The site on the response regulator VicR poses a mixed chemical problem. A small hydrophobic patch of leucine and valine lies among helices and loops rich in glutamate and threonine, with a lysine and an arginine alongside. A binder has to cover the greasy part while accommodating polar groups that would otherwise be content in water.

The target sequence was: MRPLILIVDDEEDTRDVLMQIVEKEGYDSSCAHNGTAALKELEEARKHPDLILLDIMMPGVTAKEVVELISTTERYSKIKIIYVSAVNVPEAEEKELLKQKQVVGLIPKPFDLRELVKAIKKAIG

The starting nanobody was: QVQLQESGGGLVQAGGSLRLSCAASGSPFNWVSMTWYRQAPGKQREWVATMFQSGSTVYASSVEGRFTLSRDNAKNTVYLQMNSLKPEDTAVYYCNLQGKRREYWGQGTQVTVSS

Predicted structure:
Amino acid sequence: MRPLILIVDDEEDTRDVLMQIVEKEGYDSSCAHNGTAALKELEEARKHPDLILLDIMMPGVTAKEVVELISTTERYSKIKIIYVSAVNVPEAEEKELLKQKQVVGLIPKPFDLRELVKAIKKAIG
Amino acid sequence: QVQLQESGGGLVQAGGSLRLSCAASGSPFNWVSMTWYRQAPGKQREWVATMFQSGSTVYASSVEGRFTLSRDNAKNTVYLQMNSLKPEDTAVYYCNLQGKRREYWGQGTQVTVSS
């Protein structure tokens, strides 16, 4: 079975680019346009993703709320998360985001393709 | 120690409405979310709707537009307003509180929607 990556980002162009990159690298992908859609996907899908690429800046259900639910819910305990951010995250805030064991990285936008692919392969092979 | 008590279930005709309540006793400080699930006989438990401590809500596709979560902080109670009920909404409805360290479940309340 190919690893499944859930891409959560409110910008259509970003979702399209990430989908193309991960599928070219041999992963299956699915998308959600916000935190609400991501949670629906987690609750309703047959198969959980192996990795979530999660935009930090989303209205409504926040990235923090999504991660907190995932990290406290045992059936989601194997899911890994990489944050994706269009803004520079202050060092103290980055440290706090990375305290959750299932959060394994943070990648800035615009993407460095090499660094993105490296982070994904490190997280899920 | 947190205890959850669901109420408000019953028998209703299709097209009708019910309001379920989930009252939390004790001190559910630092909770993450409160979620309604439902389970019909012989079926797997199905997610219905979640409210986060912030007040943000998310609904299953099958109930969106018909069900609404609300909260009364003074009573430590979350409500599920269920409108336009259908026979396929028939189930035992369970309230779940996800805390930072553990989760809690209510005992469930039966909702039966007749045609």

All structures and changes in binding described here came from computation, not from experiment. Residues are numbered sequentially along each chain, not by an antibody scheme.

In the starting model, the binder's CDR2 laid F52 and V58 over the hydrophobic patch, while its framework residues Y37, W47, S61 and E64 met the charged surroundings. CDR1 contributed V32, and CDR3 contributed Q98 and K100. Each mutant was made from the incumbent, meaning the best design so far, and compared with it.

## Mutant 1: V32→W

V32→W in CDR1 was predicted to be very harmful. The valine had rested against target E68 and L69, and with tryptophan the complex could not be modelled reliably. An indole may simply have been too large for the space beside that helix.

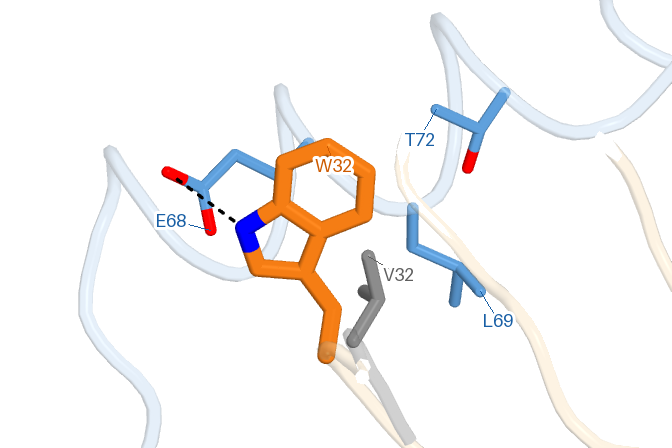
V32→W is shown near target E68, L69 and T72, with the old side chain gray, the new one orange and the target residues blue. Each close-up shows one of several predicted models, with close polar atoms joined by dashes; the description keeps to bonds found in a majority of the models.

## Mutant 2: V32→W/T57→W

With V32→W/T57→W, predicted binding was reduced. Binder T57, in CDR2, had only grazed target T36 and V61. The loss was milder than with V32→W alone, but without a dependable model there was no telling how a second tryptophan softened it.

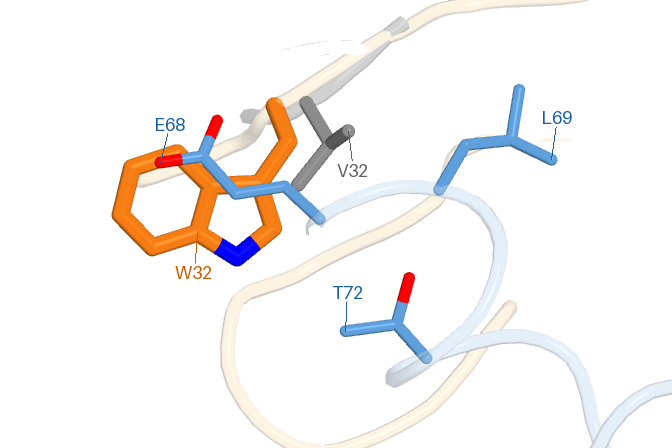
V32→W is shown with target E68, L69 and T72.

## Mutant 3: F52→I/V58→R

The CDR2 pair F52→I/V58→R was computed to be strongly unfavorable. Binder F52 had lain against target L39, V61, E65 and L69, and binder V58 against target T36, L39 and K40. The mutant found no convincing placement. Losing the ring could have been responsible, as could bringing a long cation close to the target lysine.

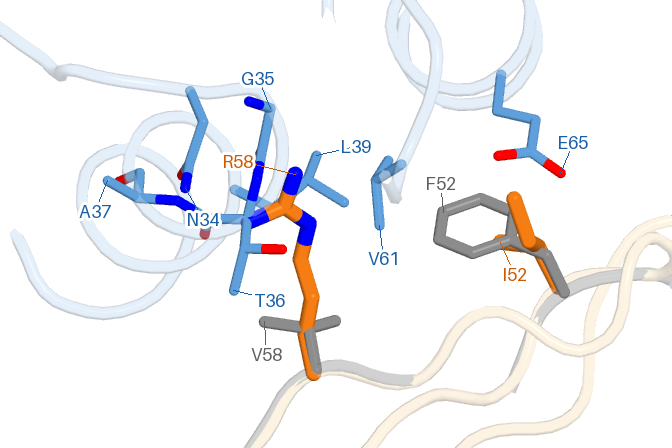
F52→I/V58→R is laid onto the incumbent's pose, with target residues including T36, L39, V61 and E65.

## Mutant 4: F52→I/Q98→F

F52→I/Q98→F was expected to reduce affinity sharply. Besides removing the CDR2 ring, it replaced a CDR3 glutamine that had hydrogen-bonded to the backbone of target T72, something a phenylalanine side chain cannot do. The binding geometry became uncertain, and the two effects could not be separated.

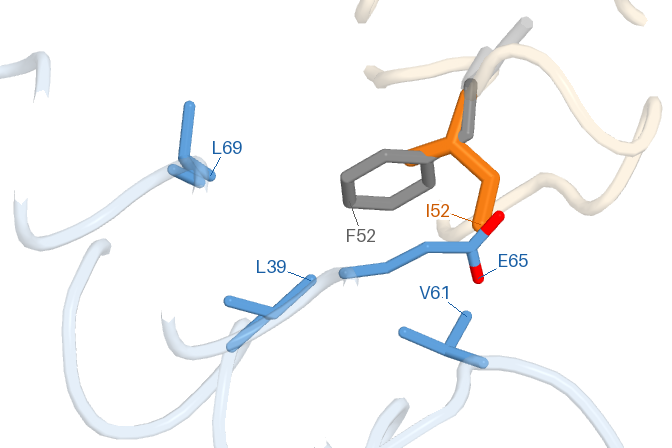
F52→I is laid onto the incumbent's pose beside target L39, V61, E65 and L69.

## Mutant 5: F52→Y

F52→Y alone greatly reduced predicted binding. Just a hydroxyl had been added, yet no trustworthy complex emerged. The likely reading is that the ring's niche among target L39, V61 and L69 had little room for a polar tip, or no way to repay its lost hydration.

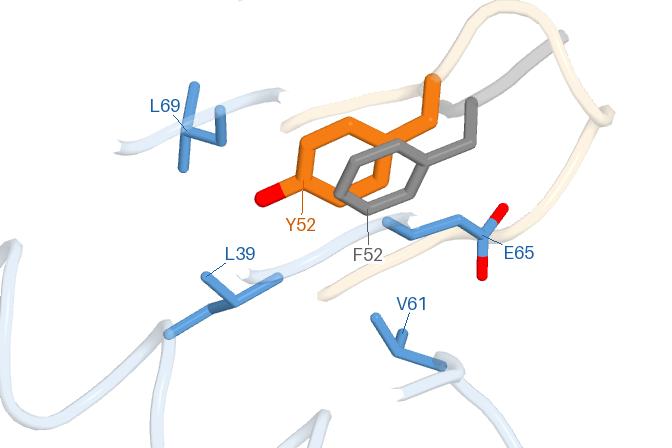
F52→Y is shown with target L39, V61, E65 and L69.

## Mutant 6: V58→D/K100→H

V58→D/K100→H was predicted to do severe harm. Aspartate put a charge where valine had covered target L39, and histidine, mostly neutral, was a poor substitute for the lysine in a salt bridge with target E68. Both costs were plausible, but the model was too uncertain to confirm either.

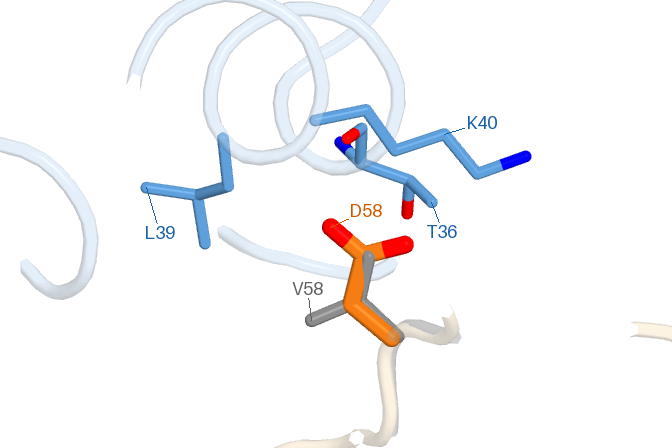
V58→D is laid onto the incumbent's pose with target T36, L39 and K40.

## Mutant 7: K100→G

K100→G in CDR3 was computed to be unfavorable. The salt bridge to target E68 disappeared, and the glycine merely brushed target T72. The ion pair was probably worth something in this background, though glycine may also have loosened the loop. The starting design remained the incumbent.

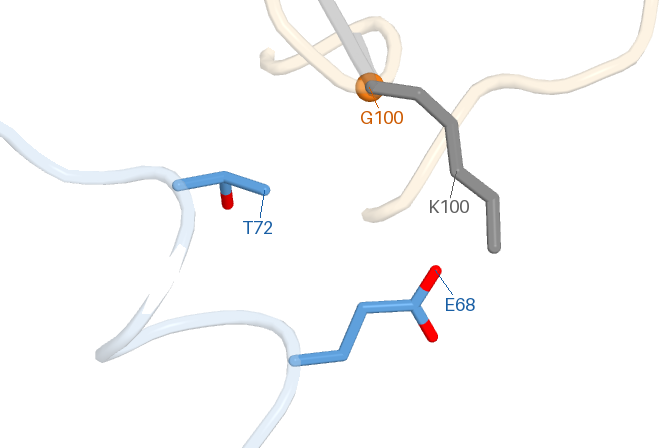
K100→G is shown with target E68 and T72.

## Mutant 8: Q98→K

Q98→K in CDR3 greatly improved predicted binding, and this mutant became the incumbent. The glutamine's hydrogen bond to the backbone of target T72 was given up, and the lysine lay along target L69, T72 and T73. Elsewhere, binder Y37 settled against target R75, and binder E103 gained a hydrogen bond to the backbone of target E74.

Lysine formed no salt bridge here. Its methylene chain seems to have served as a flexible hydrophobic surface, fitting the leucine and threonines and letting the binder sit closer to the adjoining target loop.

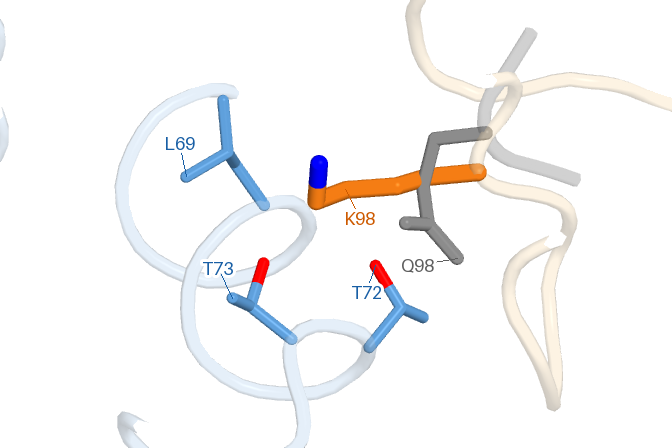
Q98→K is shown with target L69, T72 and T73.

## Mutant 9: F29→S/G99→A

F29→S/G99→A was expected to enhance affinity, and both mutations were carried forward with K98. Binder position 29, in CDR1, had no lasting contact before or after, and position 99 lost its faint touch on target T72. The one gain was binder E103 coming to rest against target T73. Alanine might have stiffened CDR3, or serine might have relaxed CDR1, but direct contacts did not explain the result.

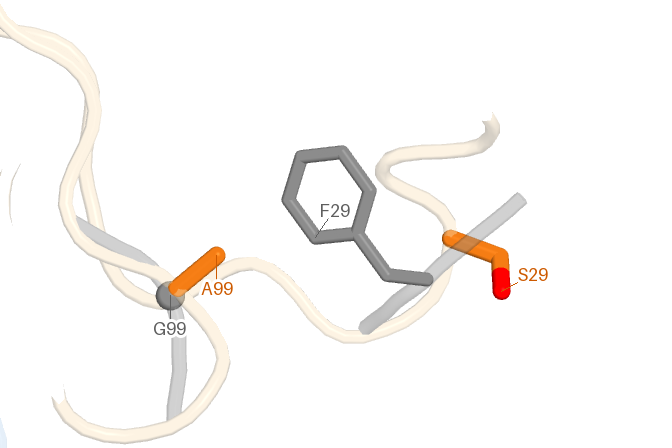
G99→A and F29→S are shown, with no target residue near enough to be drawn.

## Mutant 10: T50→L/E103→R

Predicted binding fell steeply with T50→L/E103→R. In CDR2, position 50 exchanged contact with target L39 for L69. In CDR3, arginine lost the hydrogen bond to the backbone of target E74 and scarcely reached T73. Binder Y37 also let go of target R75, and binder W47 of target E44.

Binder E103 had sat near the like charge of target E74, so reversal looked attractive on paper. Any electrostatic relief was apparently outweighed by the disturbed fit, to which either mutation could have contributed.

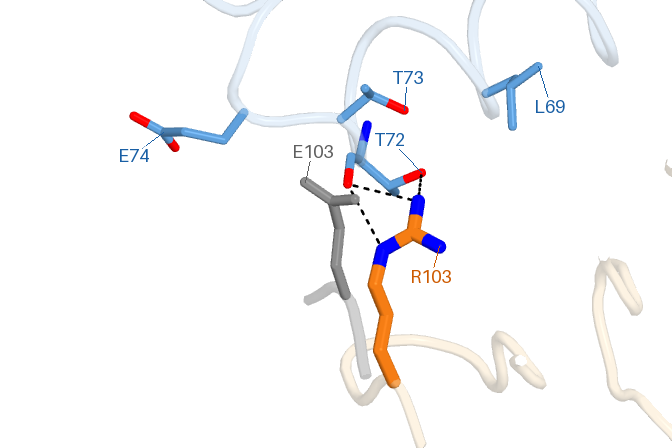
E103→R is shown with target L69, T72, T73 and E74.

## Mutant 11: Y59→K/K98→N

Y59→K/K98→N was predicted to be harmful. Binder position 59, in CDR2, stayed at the fringe of target K40. Asparagine hydrogen-bonded to target T72 and T73, while binder V32 regained target L69 and binder K100 regained its salt bridge to target E68. Against that, the packing of K98 was gone, as was that of binder Y37, T50 and E103 against target R75, L39 and T73, respectively. The added polar bonds seemed not to make up for it.

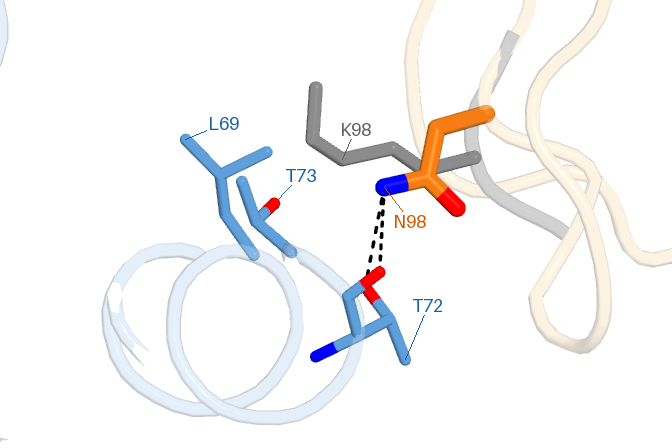
K98→N is shown with target L69, T72 and T73.

## Mutant 12: F52→Y/R102→N

F52→Y/R102→N was computed to be highly unfavorable. Tyrosine kept target L39 and L69 but lost V61 and E65, while binder Y37 and T50 parted from target R75 and L39. Binder R102, in CDR3, had only skimmed target T72. Since F52→Y had been so damaging alone, it was the likelier cause.

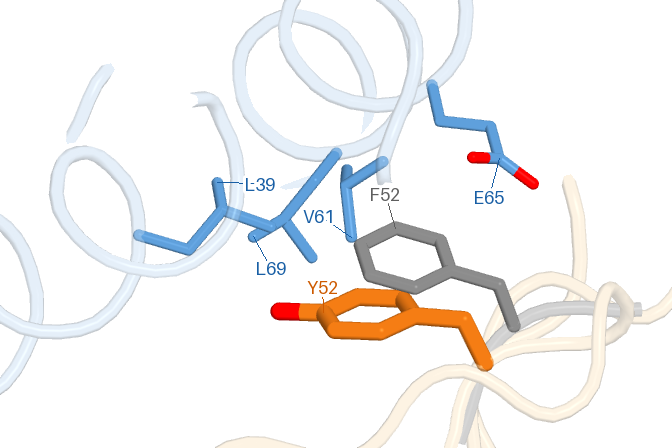
F52→Y is shown among target L39, V61, E65 and L69.

## Mutant 13: K98→N/K100→G

K98→N/K100→G was expected to reduce affinity. Asparagine again hydrogen-bonded to target T72 and T73, and binder Y37, T50 and E103 lost the same packing as in mutant 11. Binder K100 had no persistent contact to lose in this incumbent, so the repeated pattern pointed toward position 98.

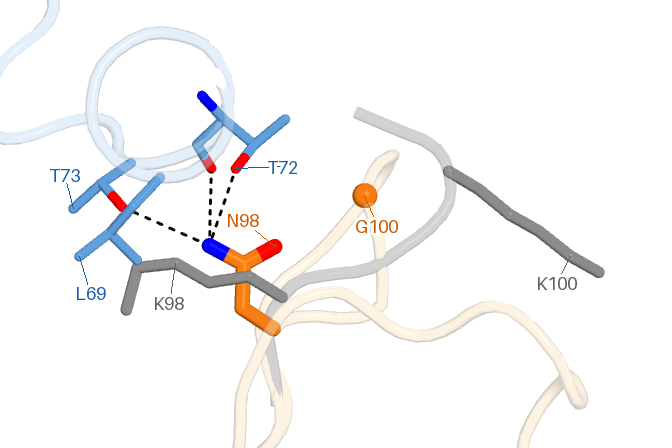
K98→N/K100→G is shown with target L69, T72 and T73.

## Mutant 14: R101→T/E103→Q

For the CDR3 pair R101→T/E103→Q, predicted binding was reduced. Position 101 gave up only a marginal contact with target T72. Glutamine, though nearly the shape of glutamate, held neither target T73 nor the E74 backbone, and binder Y37 and T50 disengaged from target R75 and L39. As in mutant 10, removing the apparent repulsion coincided with a poorer hold on this loop.

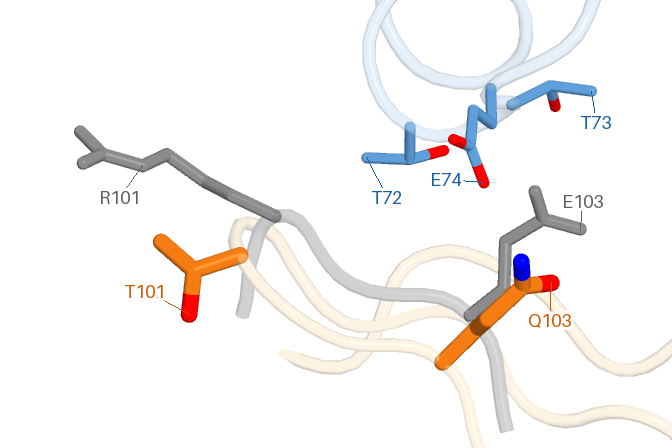
E103→Q and R101→T are shown with target T72, T73 and E74.

## Mutant 15: V32→T/S33→T

V32→T/S33→T in CDR1 was computed to be unfavorable. Locally little changed, as position 32 still met target E68 and position 33 still grazed target L69. However, binder K98 lost target L69, and binder Y37 and E103 no longer leaned on target R75 and T73. Small changes in CDR1 polarity or bulk may have shifted the neighboring CDR3.

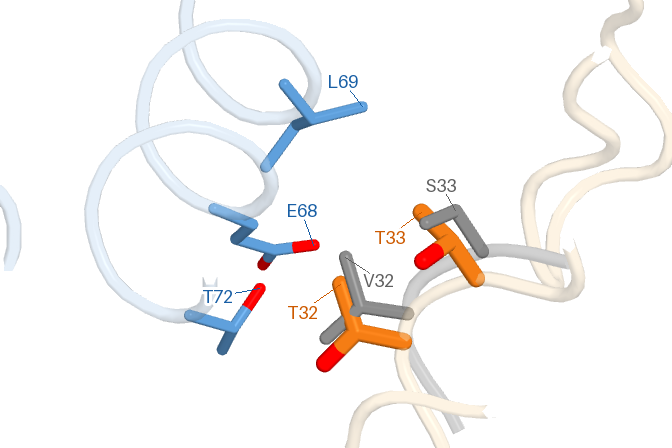
V32→T/S33→T is shown with target E68, L69 and T72.

## Mutant 16: S33→A/R101→G

S33→A/R101→G was predicted to be helpful, and both mutations joined the incumbent. Alanine kept the same light touch on target L69, and glycine brushed target S71 as well as T72. These contacts hardly accounted for the gain. A methyl may suit the nearby leucine better than a hydroxyl, or glycine may have eased the CDR3 turn, but neither was tested alone.

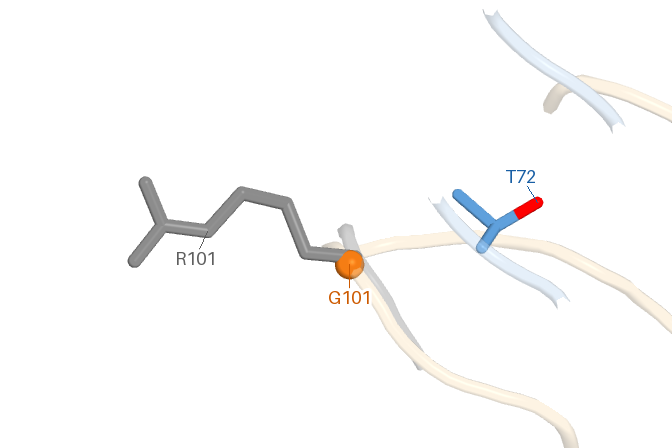
R101→G is shown with target T72.

## Mutant 17: F52→H/E103→H

A large loss of affinity was expected from F52→H/E103→H, and the incumbent stood. One histidine put a smaller, polar ring where phenylalanine had covered target L39, V61 and L69. The other replaced the glutamate that had bonded to the backbone of target E74. No reliable complex was obtained, though the result agreed with earlier substitutions at both positions.

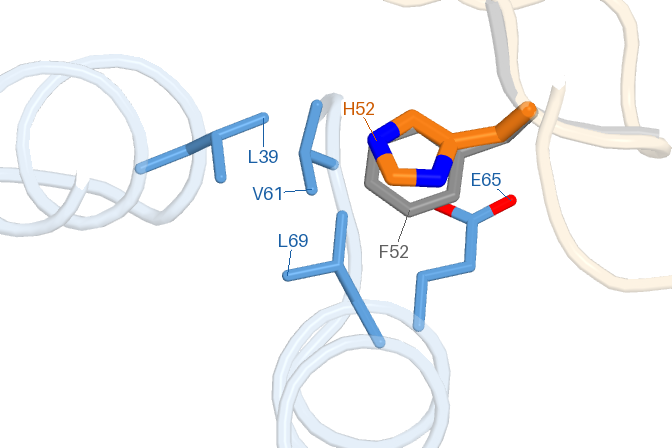
F52→H is laid onto the incumbent's pose with target L39, V61, E65 and L69.

## What the predictions favor

The best design was mutant 16, which carried F29→S/S33→A/Q98→K/G99→A/R101→G. Its predicted binding was greatly improved over the start, and its interface was modelled with confidence.

Its sequence was: QVQLQESGGGLVQAGGSLRLSCAASGSPSNWVAMTWYRQAPGKQREWVATMFQSGSTVYASSVEGRFTLSRDNAKNTVYLQMNSLKPEDTAVYYCNLKAKGREYWGQGTQVTVSS

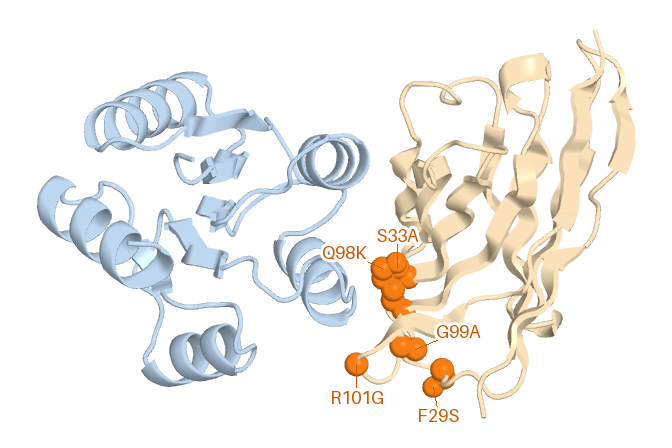
The whole final complex is shown with the target pale blue, the binder pale orange and the side chains that differ from the start as orange spheres.

The predictions favor phenylalanine at binder position 52, covering target L39, V61 and L69, with binder W47, T50 and V58 completing the cover of L39. At position 98 they favor lysine, apparently for its long aliphatic stem along target L69, T72 and T73, over the hydrogen-bonding amides.

Around this core, the preferred design keeps polar links from binder S54 to target E65, binder S61 to target E44, and binder E64 to target K40, although these were never varied. It holds the target loop through binder Y37 against target R75 and binder E103 on the backbone of target E74, despite the nearby like charge. Small residues at binder positions 29, 33, 99 and 101 are favored too, but that evidence came only from pairs.

The clearest things to avoid are a hydroxyl on the ring at 52 and a bulky tryptophan at 32. Removing K100 was also unfavorable while it bridged to target E68. With less certainty, because the mutations came in combination, the predictions argue against isoleucine or histidine at 52, a charge at 58, asparagine at 98 and replacing the glutamate at 103.